The starting design is a 72-residue minibinder with three helices, set against a TetR-family transcriptional regulator from Corynebacterium endometrii.

Target sequence: MRAIVDAAEEIVQVGGAEALTVGAVADRVGLARNSLYRYVKSLDQLRGMVMERHVPEMFGTILRAVREAEDPEVALEAYVRTNLLIAADGRNVWLMELAEGLTGKLPERITELYVTLMREITAVLRHFDPETALFTGEMVNSVVVAGFTAVERGDDPELINSRCCDAVLAIARQRAAVAPAS

Starting design: DDEEEDEEIEKLVKEFKKLMYKILKDDKVTPDQYKRLSTLMKQLLKSSGGKFSHKFLFPLFLFLFFIKIKKK

Predicted structure:
């Protein structure tokens, strides 16, 4: 099984997702095509296996940075910075191609990690203001997407990272400032 | 055509947002909700191919949560 996923990953890395076929993998691992089907039931399963090798690690990078933060403001900055770092990762291009090629659903583990990350950042935002955490989360994610778009069009990544962190903190702090002091 | 596709995408986005808001508000998620999200996210990836840039998987995941389809 590991050799099959290694072959599939290498094929995708060199030739893009369109190069990934059951036949190409069988040839690379030295198996007949029919023999490969004992291990892998479909091309979709191969696509999912390659995605599951990379996408969970990418989520894990963000989750660890948020979880290791000493306080909610540092956690929020870590969320912004690591999302922008991961969004610029070169794997995203061929991972998107693999995802587009799927005929079924996304691997459930990827969906679970997405939900976990959204729950984690929402919990961070509840420390600022539990009443508005969900709406603030929408604004935070919109700022991150805008930051990536700016970097993609050629803006300075370090400046964009700093501005996005400042903007997100300002949004979160404004809600905390409105709440009554105890 | 384009109007019919936009309405279909809008329905998917509304369902995705409603489900995500419930999960985040409740701060818990069921196996059935994971299955439905996996389906919705794949459908949105397929349906939104021409509506915004999704060349990069990870930004697209963030964007899916807050998609709004502009009307003509």
């Amino acid at each position: 099984m590991r050799a099959i996923v290694d072959a599939a990953e290498e094929i995708v890395q060199v030739g893009g997702a369109e190069a990934l076929t059951v036949g190409a993998v069988a040839d690379r691992v030295g198996l007949a095509r029919n023999s490969l089907y004992r291990y892998v039931k479909s091309l979709d399963q191969l696509r999912g296996m390659v995605m599951e090798r990379h996408v969970p690690e990418m989520f894990g990078t963000i989750l660890r940075a948020v979880r290791e933060a000493e306080d909610p403001e540092v956690a929020l900055e870590a969320y912004v910075r690591t999302n922008l770092l991961i969004a610029a990762d070169g794997r995203n291009v061929w991972l998107m191609e693999l995802a587009e090629g799927l005929t079924g659903k996304l691997p459930e583990r990827i969906t679970e990690l997405y939900v976990t990350l959204m729950r984690e950042i929402t919990a961070v935002l509840r420390h600022f203001d539990p009443e508005t955490a969900l709406f603030t989360g929408e604004m935070v994610n919109s700022v991150v997407v805008a930051g990536f778009t700016a970097v993609e069009r050629g803006d300075d990544p370090e400046l964009i990272n700093s501005r996005c962190c400042d903007a997100v903190l300002a949004i979160a702090r404004q809600r905390a400032a409105v709440a009554p002091a105890s | 055509d384009d109007e019919e596709e936009d309405e279909e995408i809008e329905k998917l986005v509304k369902e995705f947002k409603k489900l995500m808001y419930k999960i985040l508000k409740d701060d818990k998620v069921t196996p059935d909700q994971y299955k439905r999200l996996s389906t919705l996210m794949k459908q949105l990836l397929k349906s939104s191919g021409g509506k915004f840039s999704h060349k990069f998987l990870f930004p697209l995941f963030l964007f899916l949560f807050f998609i709004k389809i502009k009307k003509k």

All structures and binding effects described here come from computation, and none has been measured in a laboratory.

The binder's first helix lays F16, M20, Y21 and L24 against a target surface that includes Y114, M118 and L134, and the following loop reaches the target's R119. The second helix runs past the target's 102–107 loop. The third, with the loop before it, presents a mostly hydrophobic cluster to target residues including F59, I86 and F148. Each step mutates the parent sequence, meaning the best design so far, and is compared with it.

What does L24M/L45R/F58Y do?

Result: Predicted affinity falls sharply, and no reliable pose emerges. In the parent, L24 on the first helix touches the target's M118, R119 and L134, L45 on the second meets its M96 and A99, and F58 on the third sits among its M58, F59, I62 and I86. Placing charged arginine against nonpolar residues could be costly, but this step cannot separate the three mutations.

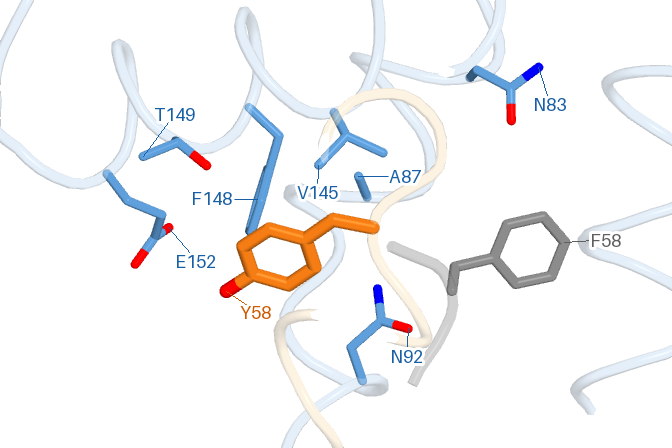
F58Y overlaid on the earlier pose near target N83, A87 and F148, with the old side chain gray, the new one orange and target residues blue. Only one of the repeated predictions is pictured each time, with dashes for its possible hydrogen bonds; a bond that most other predictions lack is treated as absent in the text.

How does K42A, on the second helix, fare?

Result: The modelled interface improves, and this becomes the parent sequence. The lysine contacts the target's L102 and K105 and hydrogen-bonds to the L102 backbone. Alanine keeps only the K105 contact, while the binder's S38 gains one with target L106. Removing a long, positive side chain beside a target lysine may let the helix settle more comfortably.

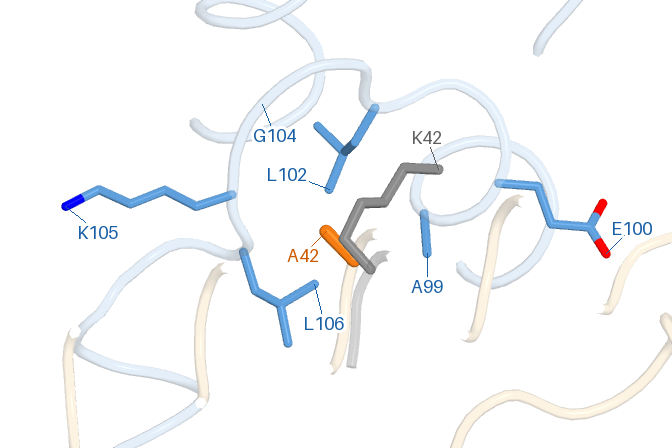
K42A beside target L102, K105 and L106.

What follows from D27G/F58W/P59R?

Result: The variant is expected to be a much weaker binder, with no dependable placement on the target. In the parent, the loop residue D27 forms a salt bridge with target R119, F58 occupies its hydrophobic site, and P59 rests against target A87 and F148. Lost charge pairing, extra bulk and an arginine at a nonpolar contact are all possible causes.

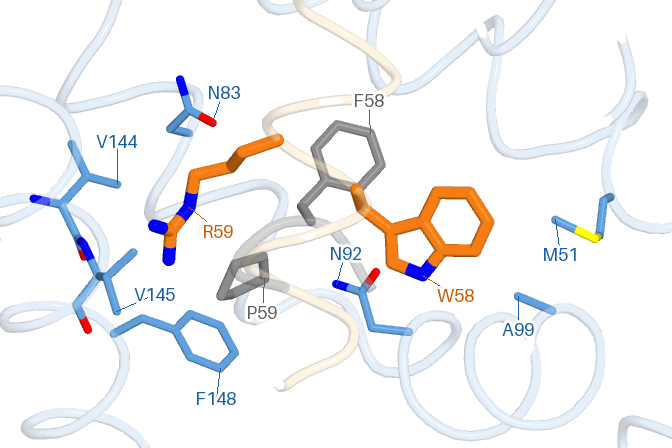
F58W and P59R overlaid on the earlier pose near target N83, N92 and F148.

And D27Y/K28Y/K46M?

Result: The modelled interface deteriorates badly, leaving the pose uncertain. In the parent, the binder's K28 only grazes target R119, and K46 on the second helix lies at the edge of target E100, L102 and T103. That makes D27 the likeliest source of the loss, since tyrosine cannot replace its salt bridge.

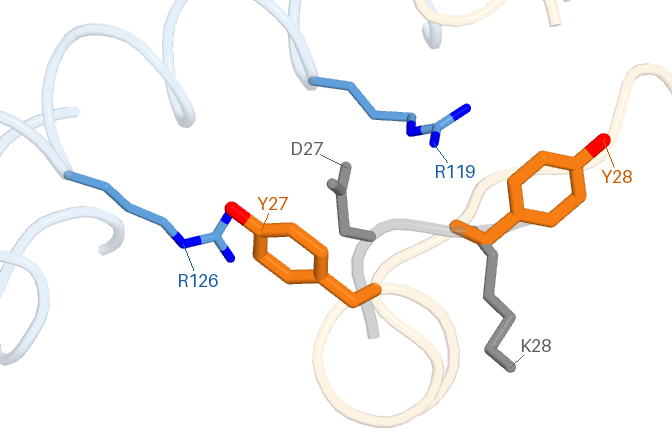
D27Y and K28Y overlaid on the earlier pose near target R119 and R126.

What happens with D27G alone?

Result: Predicted affinity again falls steeply, and no convincing pose is found. Aspartate holds target R119 through both a salt bridge and a backbone hydrogen bond. Glycine removes the charge and may loosen the loop. This mutation could by itself account for the outcome of D27G/F58W/P59R, so the effect of P59R is unknown.

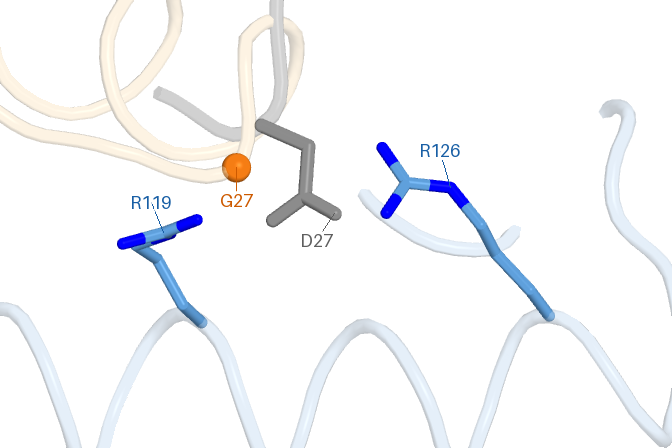
D27G overlaid on the earlier pose near target R119 and R126.

What about F58W alone?

Result: Predicted affinity is about the same, and the parent stays. Tryptophan keeps the contacts with target M58, F59, I62 and I86, gives up V55, and adds a hydrogen bond to N83. Elsewhere, the binder's L57 and F61 gain contacts while S38 and L45 lose some, so the changes may cancel.

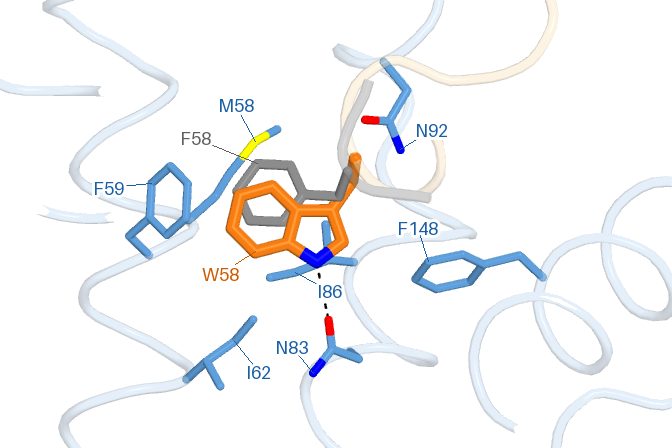
F58W among target M58, F59, I62, N83 and I86.

How does F58Y compare?

Result: The modelled interface scores no clear gain or loss, although tyrosine retains only target F59 from phenylalanine's packing partners. The contacts do not explain this tolerance. The collapse with L24M/L45R/F58Y therefore probably involves one of the other two mutations, or the combination.

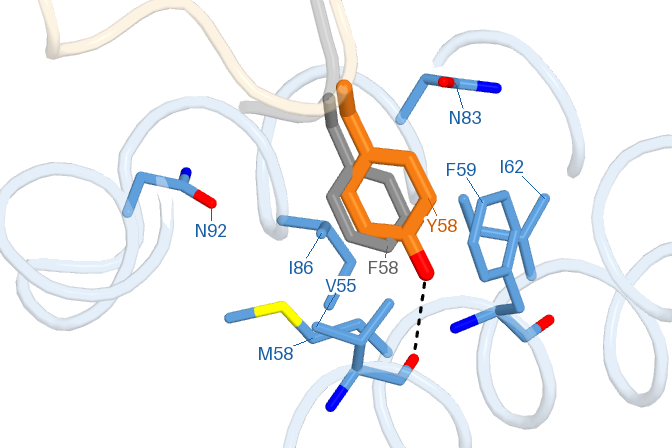
F58Y near target V55, F59, I62 and I86.

What comes of Y34N/F58W/L60V?

Result: This design is expected to be a stronger binder and becomes the parent sequence. On the second helix, Y34 lies against target E112 and V115, whereas the smaller, polar N34 touches T111 and E112 and hydrogen-bonds to the backbone of E108 and E112. W58 reaches target A87 and bonds to N83 and, through its own backbone, N92. On the third helix, V60 keeps leucine's contact with target M96.

The binder also gains a salt bridge from K17 to target E138 and a backbone hydrogen bond from L57 to target N92, while S38, F61 and F63 lose some packing. Since F58W alone is neutral, the gain presumably needs at least one of its companions, but no single mutation can be credited.

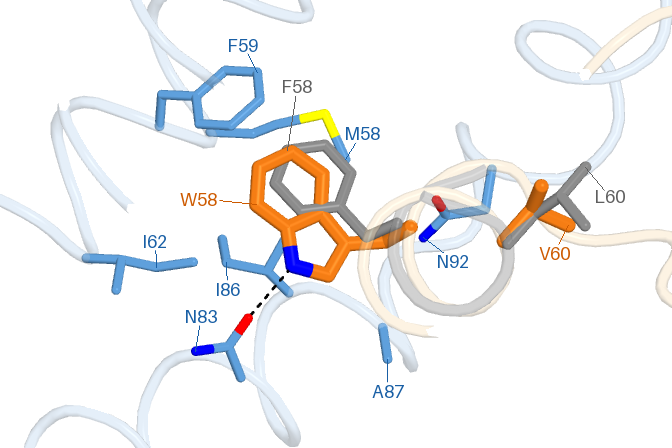
F58W and L60V, with target F59, N83, A87 and N92.

What is the effect of K17H, on the first helix?

Result: Predicted affinity holds level, and the parent is kept. Histidine loses the salt bridge to target E138 and finds no lasting contact in its place, which suggests that this charge pair contributes little.

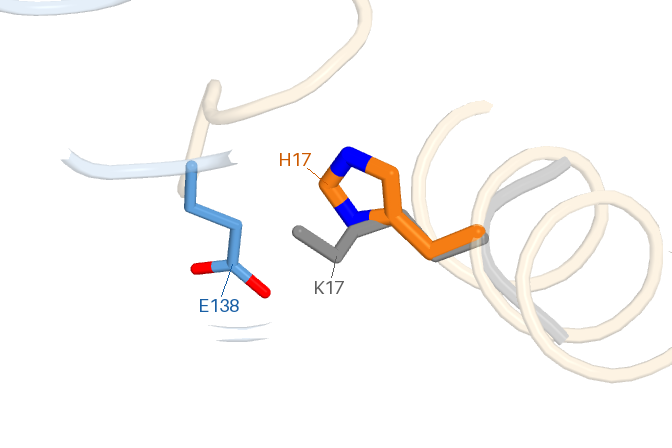
K17H near target E138.

And F63M, on the third helix?

Result: The modelled interface is essentially as good as before, so the mutation is not carried forward. Phenylalanine only brushes target V145, while flexible methionine settles against it. This peripheral contact seems to add little.

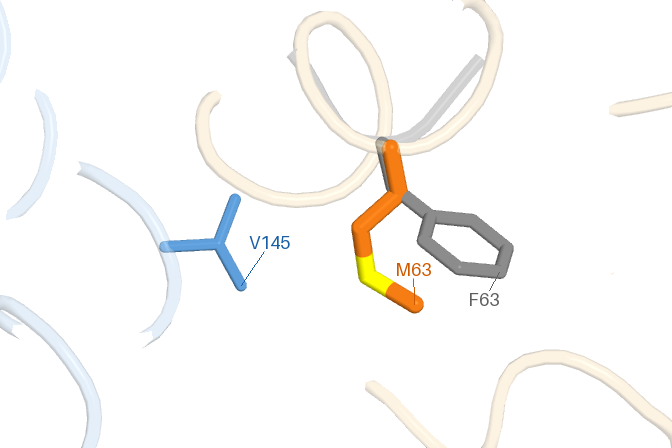
F63M beside target V145.

How does K55L/F56L/F63Y turn out?

Result: Predicted affinity falls. In the loop before the third helix, F56 spans target N92, V93, F148 and E152, but leucine keeps only N92. Position 55 makes glancing contacts with either side chain, and Y63 packs against target V145. The K17 salt bridge, the L57 backbone bond and the binder's F65 contact with target G137 also disappear. Losing the broad aromatic ring at 56 is a plausible cause, though it is not tested alone.

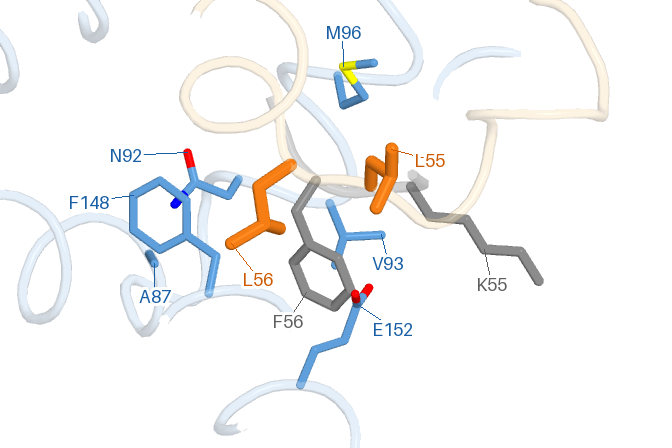
F56L and K55L near target N92, V93, M96, F148 and E152.

What does P59A change?

Result: A weaker binder is expected. Proline, early in the third helix, touches target A87 and F148, and alanine reaches only F148. The binder's F61 gains target L106, but F56 loses V93, F65 loses G137, and the K17 salt bridge breaks. Proline's rigid ring may both fill space and hold its neighbours in position.

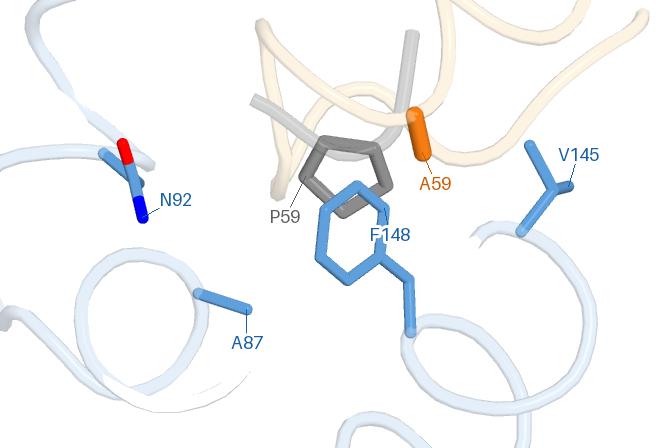
P59A near target A87 and F148.

What about L57N, at the start of that helix?

Result: The modelled interface deteriorates, and the binder shifts. Leucine packs against target L95 and M96 and shares a backbone hydrogen bond with N92, while asparagine merely skims E152. On the first helix, K17 and Y21 both lose their hold on target E138. A polar amide probably suits the greasy L95 and M96 surface poorly.

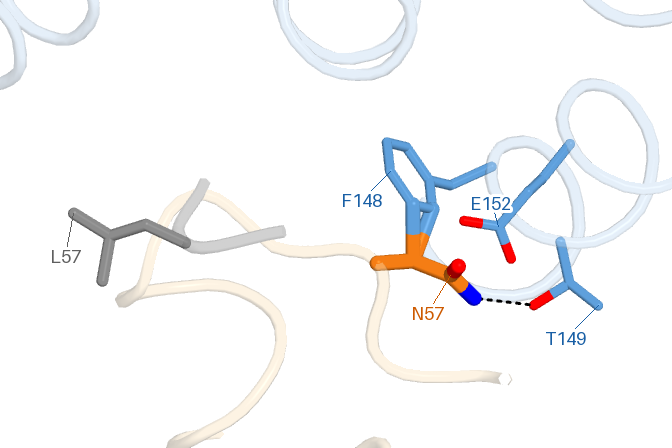
L57N near target F148, T149 and E152, with the old binder overlaid on the new pose.

How does K46Q fare?

Result: There is no appreciable change in predicted affinity, and the parent stands. In this parent, the binder's K46 hydrogen-bonds to the backbone of target E100 and L102. Glutamine keeps the L102 bond, so a neutral polar side chain appears adequate.

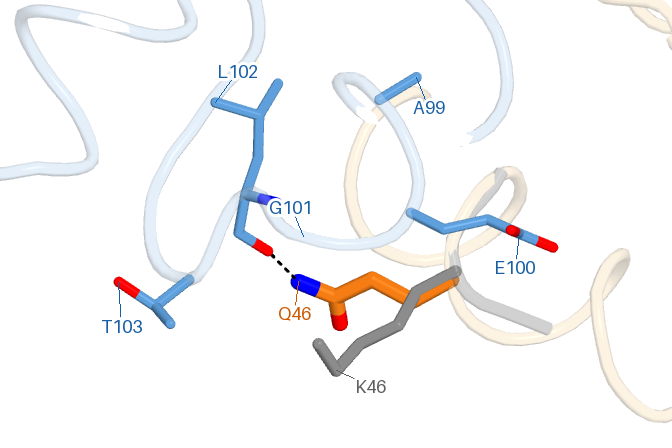
K46Q beside target E100 and L102.

What happens with L24E?

Result: Predicted affinity falls a long way, and the pose moves. Glutamate forms a salt bridge with target R126 and still touches L134, but loses leucine's packing against M118 and R119. The binder's M20, Y21 and F56 also lose contacts with target Y114, E138 and N92, respectively. The new charge pair apparently cannot make up for the lost hydrophobic fit.

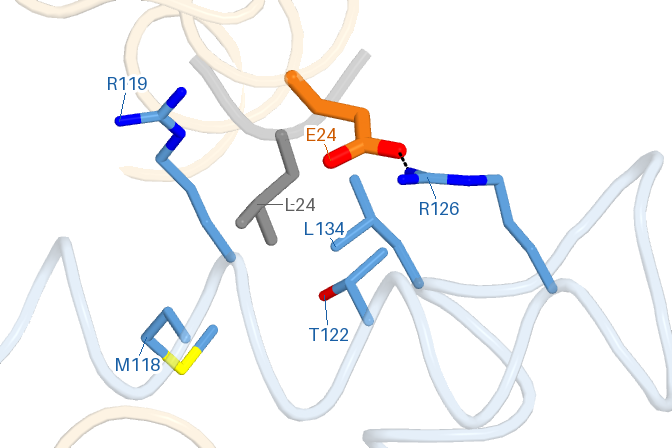
L24E among target M118, R119, R126 and L134.

The best design overall carries Y34N/K42A/F58W/L60V. It is expected to be a much stronger binder than the start, and its interface is modelled with confidence.

Final design: DDEEEDEEIEKLVKEFKKLMYKILKDDKVTPDQNKRLSTLMAQLLKSSGGKFSHKFLWPVFLFLFFIKIKKK

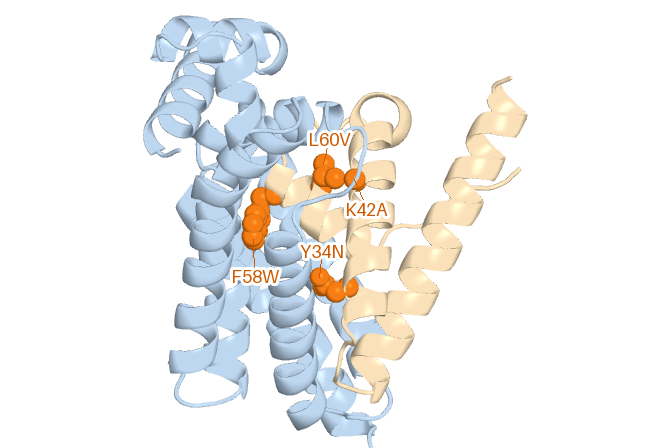
The final complex, with the target pale blue, the binder pale orange and the side chains that differ from the start as orange spheres.

For this target, the predictions favor hydrophobic packing supported by a particular charge pair, the binder's D27 with target R119. They favor leucine at binder position 24 against target M118 and L134, leucine at 57 against L95 and M96, proline at 59 against A87 and F148, and probably phenylalanine at 56. Binder position 58 accepts all three aromatic side chains tried. Small alanine is preferred to lysine at 42, while N34, W58 and V60 are supported as a set. Positions 17, 46 and 63 tolerate the substitutions tried.

The predictions argue against removing the aspartate at 27, trimming the proline at 59, or putting acidic or polar side chains at 24 and 57, even where doing so creates a new salt bridge.